Mutating a nanobody against the phenylalanine--tRNA ligase beta subunit

The target, the Weeksellaceae phenylalanine--tRNA ligase beta subunit or possibly one domain of it: MQRSNLNWRSSYVLEMPLKFKDIPKFNKIRRDLALLIDKNINYQDLYQTAKKNKSPFIKDINLFDVYEGKNLPEGKKSYAMSFELLNEEKTLEEKEISEVMDSLIKAFQKEYNAELRS

The starting binder, a 125-residue nanobody: QVQLVESGGGSVQAGGSLRLSCAASGRTFSDYSFAWFRQAPGKERENVAVISRSGGTTYYAESVKGRFTISRDNAKNTVYLQMNSLKPEDTAVYYCAAREYEDYGLRKGGSGQYWGQGTQVTVSS

A model of the two together, with the target as the first chain:
């Protein structure tokens, strides 16, 4: 009859993550644009212009703020848009991010005469 | 700096109405614009409505325009989404988001943006 527990020990230490949020392989990068545009420009048009961008890195496009008021030039409004960028194969570099954002800004400028709000 | 708690979700028959609330706590409510987003299973999250800091400017997605109304009550630190004429396509988790207004060009993200945990809306036919 064995009275020693020297040869018997719990054979496992239960290591369970309580809640482990899935971590993407690489983190999304967020960049925001504050655009000054004509009041008649619809957000859906800006959204579609951004979706047509050839970059595979644009994953989310969101509108977070709107403003129409006396502090803006006549006939203008301001939209604040957020862009979430991701390369599923590697961490995006600042050069790549800048190229995407410049392409978006140029498209908005060309198609809508948009200005960056300063 | 701000915590957001959505409420008012639930199940409703098509054609019905629900009012979502987003209670904000923390720093000054009046410094934020607010947005409602929704996400259905297997779909991208989409903007539903946005309200400016003052409440004087709003935006609505085309799919909800005329049916949904965003509003804010600065005295109660609460944002609302009144949803009328609901359709099965409106079934989603609805999220409130808050952001300090920044009217300067291009910014790195990740600060000054806050999200609630979401509230489920289910519209049955």

The site centers on target strands R30 to A34 and D60 to Y67, where hydrophobic L63, F64 and V66 lie among charged R30, D32 and D65. The nanobody meets the first stretch with CDR3 and the second mainly with CDR1, CDR2 and its framework. Numbering is sequential along each chain, not an antibody scheme.

None of these binders has been made or assayed; structures and outcomes alike are computed. Each candidate is built on, and compared with, the best design so far, called the reference.

From what the model says, T57->S/R99->Y likely diminishes binding. In the reference, CDR2's T57 rests against target V66, Y67 and E68, while CDR3's R99 forms a salt bridge with target D32. Tyrosine cannot keep that bridge, which may matter, but the candidate has no reliable pose and neither mutation is isolated.

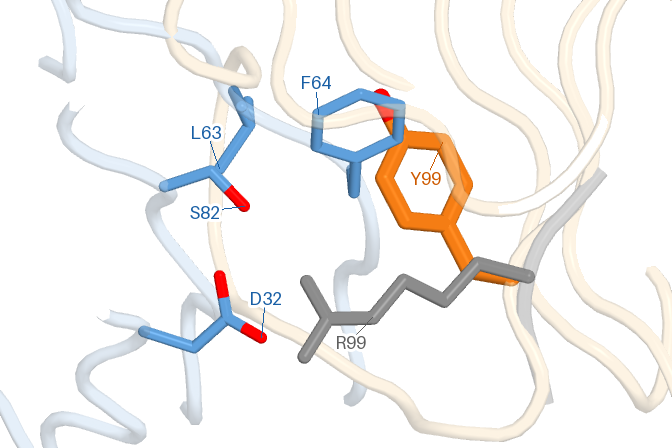
R99->Y overlaid on the reference pose, with the old side chain gray, the new one orange, and target D32, L63, F64 and S82 blue. Only one of the repeated predictions is pictured each time, with dashes for its possible hydrogen bonds; the description keeps to bonds found in a majority of the models.

Should S33->E/V50->L be adopted, the target is expected to be held more weakly. S33 in CDR1 hydrogen-bonds to the backbone of target F64 and touches target D65; V50 in CDR2 sits against target L63, D65 and V66. The new pose is uncertain, but crowding and repulsion between acids are both plausible.

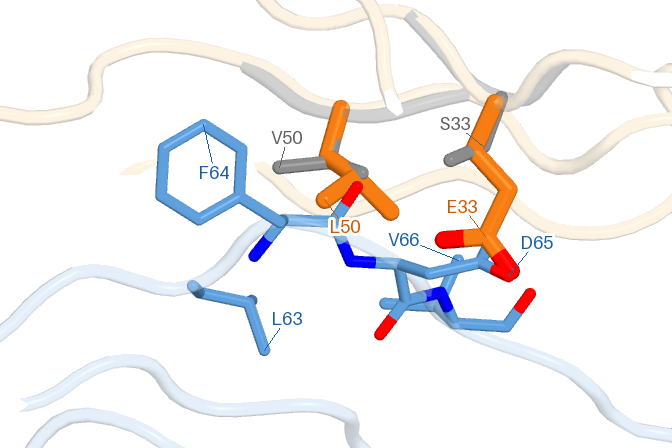
V50->L and S33->E overlaid on the reference pose, beside target L63 to V66.

K108->Y/Q113->R on the target: probable impairment, by prediction. In CDR3, K108 lies against target R31 despite their like charges, and Q113 hydrogen-bonds to target R30. The candidate removes one positive pairing but may create another at R30. Without a dependable pose, this remains a guess.

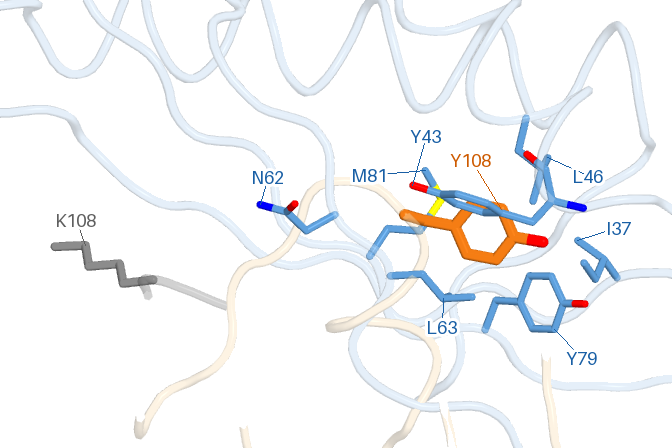
K108->Y overlaid on the reference pose, with target residues including Y43, N62, L63 and Y79.

With Y104->F/G105->K in place, predicted binding is weaker than for the reference. CDR3's Y104 only grazes the target, but its neighbor G105 makes backbone hydrogen bonds with target A34 and R117. Lysine may obstruct the close approach that glycine allows, though the model cannot place this candidate securely.

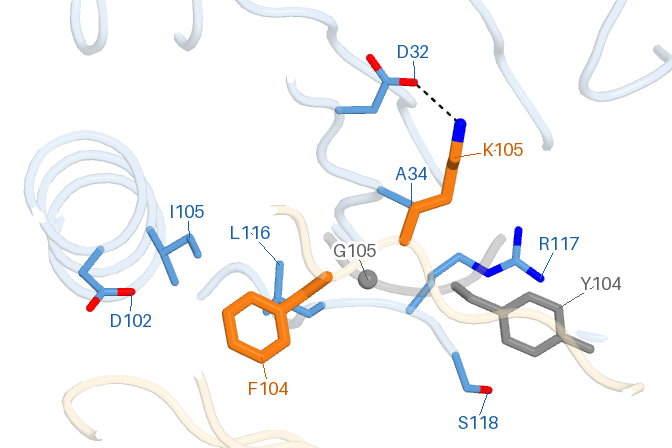
G105->K and Y104->F, with target residues including D32, A34, R117 and S118.

L106->H versus the reference: stronger, as modeled. Leucine at this CDR3 position packs against target L33 and M101, whereas histidine finds no lasting partner. The contacts therefore do not explain the gain. This candidate becomes the reference, carrying H106 forward.

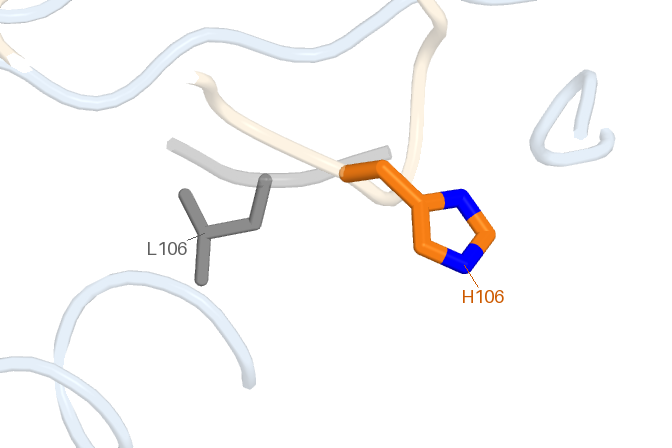
L106->H with the old binder overlaid on the new pose and no target residue near enough to draw.

The model says that S33->E likely diminishes binding greatly. The binder's small serine bonds to the backbone of target F64, right beside target D65, and with glutamate no trustworthy pose emerges. This time the mutation stands alone, so it owns the loss, probably because it brings a longer, negative side chain up to an aspartate.

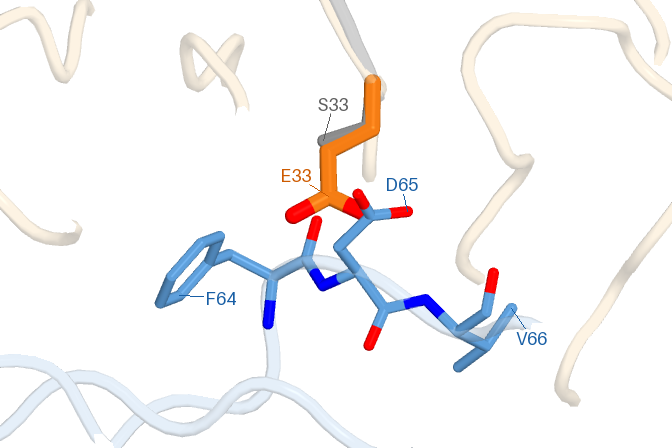
S33->E overlaid on the reference pose, beside target F64, D65 and V66.

Should S52->N/Y101->H be adopted, the target is predicted to be held much more tightly. CDR2 position 52 brushes target D65 and V66, and as asparagine also reaches Y67. CDR3 position 101 skims target D65 before and after. Elsewhere, binder H106 now settles against target I105. These modest shifts hardly explain so large a gain, and the credit cannot be divided. Both mutations enter the reference.

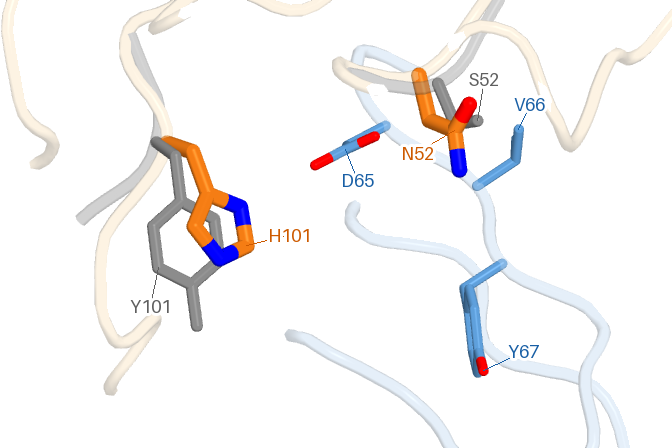
S52->N and Y101->H, with target D65, V66 and Y67.

A35->W/N52->F on the target: probable severe impairment, in the model. A35 in CDR1 scarcely reaches target L63, and N52 in CDR2 lightly meets target D65 to Y67. Light contact need not mean spare room: the aromatic replacements yield no convincing pose, perhaps because one or both are too bulky.

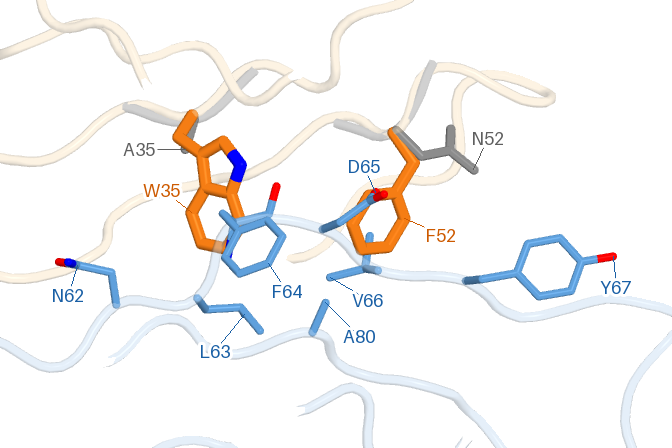
N52->F and A35->W overlaid on the reference pose, with target N62 to Y67 and A80.

With T57->S/R99->W in place, computed binding is stronger than for the reference. Binder S57 stops packing against target E68 but keeps the bond to its backbone and the contacts with target V66 and Y67. Binder W99 gives up the salt bridge to target D32 and lies against target R30, N62 and F64. The backbone hydrogen bond to target R30 passes from binder G110 to G112, while binder V50 gains target F64 and binder Y59 gains target Y79.

A broad, neutral ring may suit this spot better than a positive charge beside target R30. Yet tyrosine, also paired with S57, fares poorly in the starting design, so ring size or the intervening mutations may matter. S57 and W99 both join the reference.

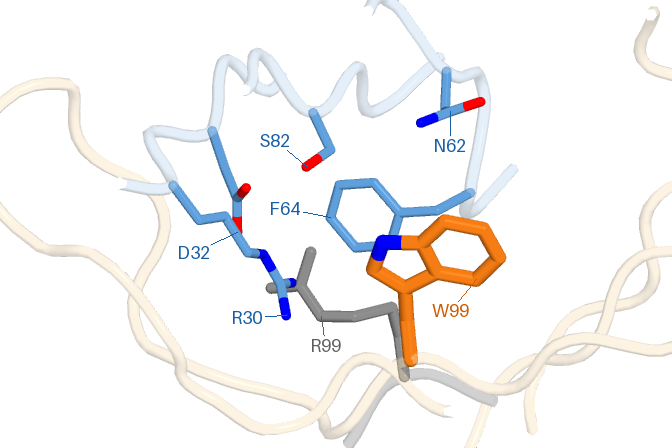
R99->W, with target R30, D32, N62, F64 and S82.

According to the model, S57->I/G112->W likely weakens binding sharply. Binder S57 bonds to the backbone of target E68, and the backbone of CDR3's G112 bonds to target R30. Isoleucine has no hydroxyl, and tryptophan may distort the loop. Either could be why no clear pose is found.

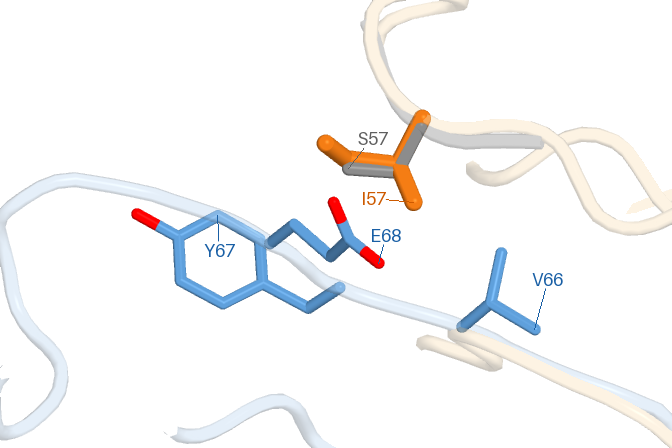
S57->I overlaid on the reference pose, beside target V66, Y67 and E68.

Should S33->D/K108->R be adopted, the modeled hold on the target will be far weaker. Binder K108 now only grazes target R31 and D32, while binder S33 still bonds to the backbone of target F64. The new contacts are uncertain, but the glutamate result makes another acid beside target D65 the likelier culprit.

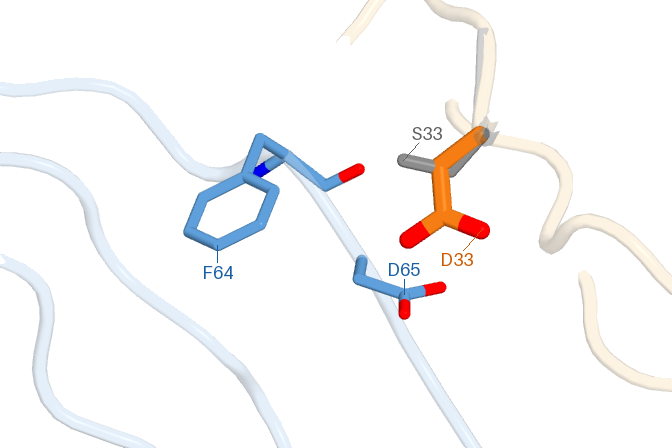
S33->D overlaid on the reference pose, beside target F64 and D65.

Y59->Q on the target: a large predicted impairment. CDR2's Y59 nestles against target Y43, L63 and Y79, and the glutamine candidate cannot be placed with confidence. A flexible polar amide is probably a poor substitute for a ring on this aromatic, hydrophobic patch.

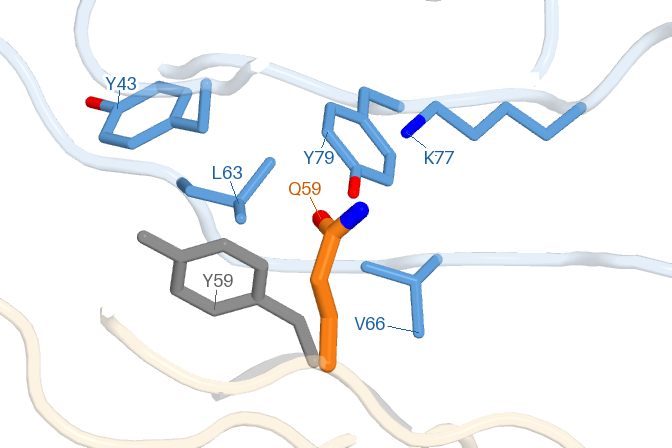
Y59->Q overlaid on the reference pose, with target Y43, L63, V66, K77 and Y79.

With Y59->F in place, predicted binding is about the same as for the reference. Phenylalanine keeps the packing against target Y43, L63 and Y79, although binder E62 loses its hydrogen bond to target N42. Read alongside glutamine, this suggests that the ring matters and the hydroxyl is dispensable. The reference keeps Y59.

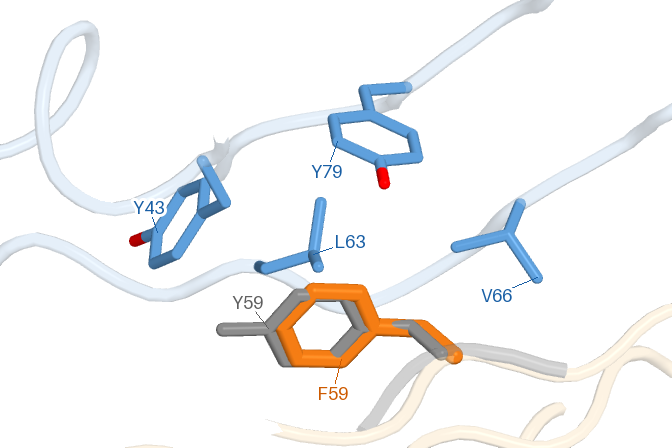
Y59->F, with target Y43, L63, V66 and Y79.

D103->E/Y104->S versus the reference: roughly equivalent, as computed. Neither acid at CDR3 position 103 engages the target steadily. Binder position 104 loses its hydrogen bond to target D65, but binder H101 now presses on that aspartate and binder H106 on target L116, perhaps compensating. Neither mutation is kept.

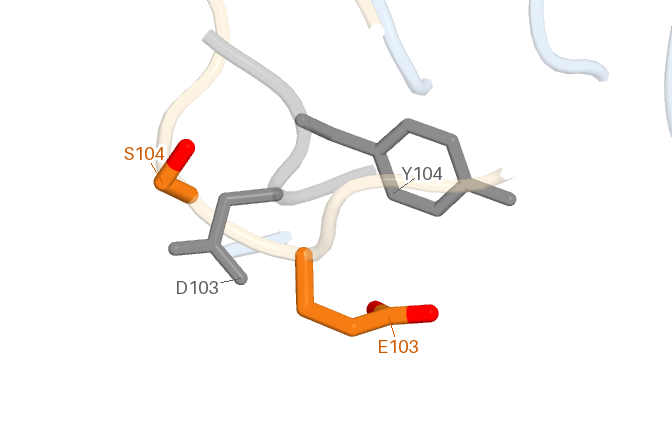
Y104->S and D103->E with the old binder overlaid on the new pose and no target residue within drawing range.

From what the model says, E100->D/G110->A likely reduces binding. Both CDR3 positions only brush target R30, before and after, so the contacts leave the loss unexplained.

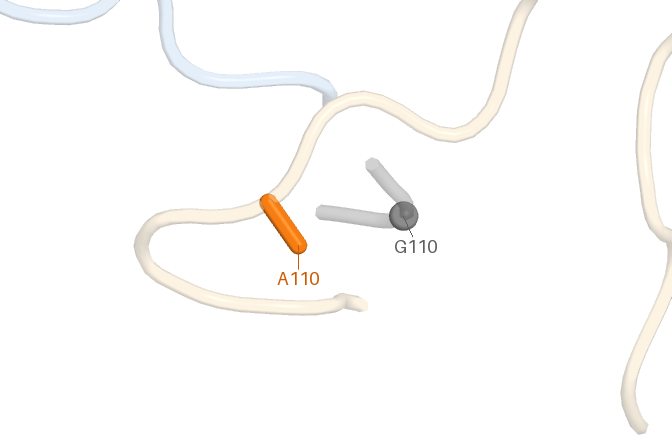
G110->A with the old binder overlaid on the new pose and no target residue close enough to show.

Should S57->H/K108->E be adopted, a weaker hold on the target is expected. Binder H57 preserves serine's contacts and adds packing against target E68. Binder E108 might seem a natural partner for target R31, yet it hardly touches it and forms no salt bridge. Nothing here clearly accounts for the decline.

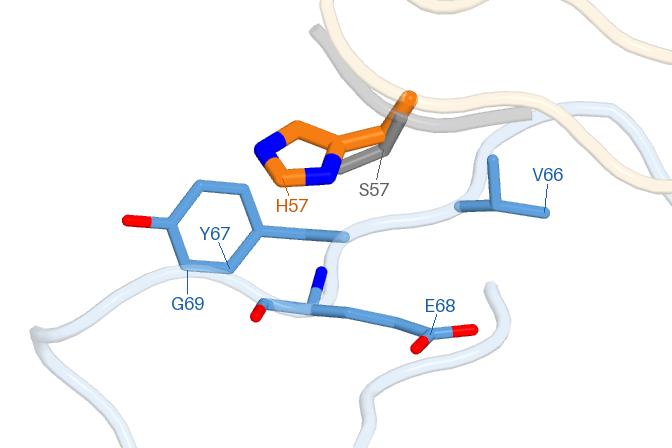
S57->H, with target V66, Y67, E68 and G69.

V50->H/W99->L on the target: probable major impairment, by prediction. Binder V50 lies along target L63 to V66, and binder W99 covers target R30, N62 and F64. Histidine brings bulk and polarity to a largely hydrophobic contact, while leucine offers less surface than tryptophan. The pose is unresolved, and either could be responsible.

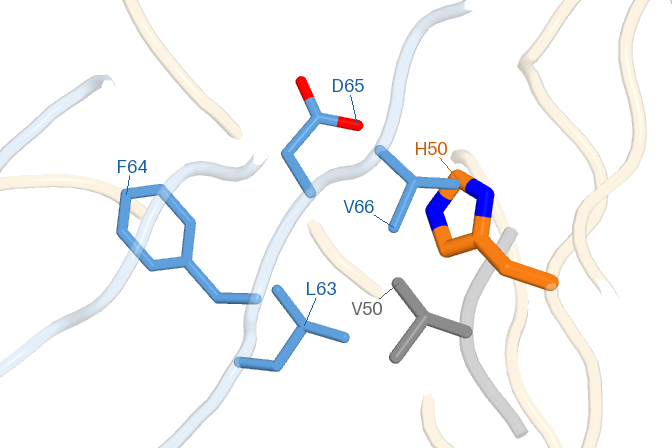
V50->H, with target L63, F64, D65 and V66.

The best design overall carries S52->N/T57->S/R99->W/Y101->H/L106->H. Its interface is confidently modeled, and it is predicted to bind far better than the starting nanobody.

Its sequence: QVQLVESGGGSVQAGGSLRLSCAASGRTFSDYSFAWFRQAPGKERENVAVINRSGGSTYYAESVKGRFTISRDNAKNTVYLQMNSLKPEDTAVYYCAAWEHEDYGHRKGGSGQYWGQGTQVTVSS

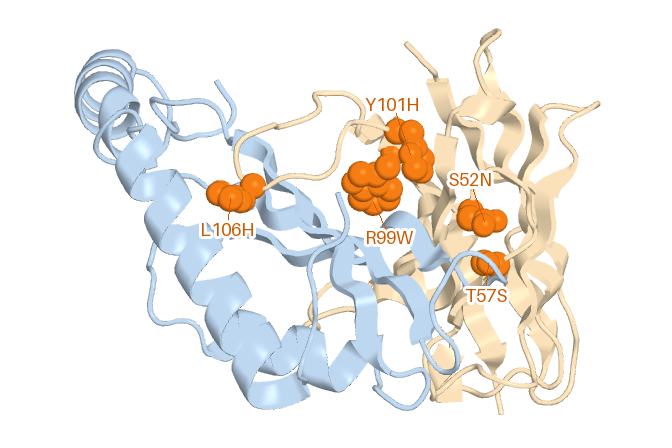
The final complex, with the target pale blue, the binder pale orange and the side chains that differ from the start as orange spheres.

The predictions favor a binder that covers the target strand around L63 to V66 with hydrophobic side chains while hydrogen-bonding to its backbone. That means a compact valine at binder position 50, tyrosine or phenylalanine at 59 against target Y43, L63 and Y79, and tryptophan at 99, introduced together with S57, over target R30, N62 and F64. Small polar residues supply the backbone bonds: binder S33 to target F64, binder N47 to target L63, and binder S57 to target E68, just past the strand.

Around this core, framework E44 and R45 form salt bridges with target K51 and D60, respectively, though no candidate probes them. The backbone of binder R107 and G112 holds target R31 and R30. The predictions also favor binder H106 and the pair N52 and H101, for reasons the contacts leave unclear.

The clearest things to avoid are an acid at binder position 33 and replacing the ring at 59 with glutamine. With less certainty, since the evidence comes from paired mutations, the predictions also disfavor large aromatics at 35 and 52, bigger side chains at 50 and 57, and replacement of the CDR3 glycines at 105, 110 and 112.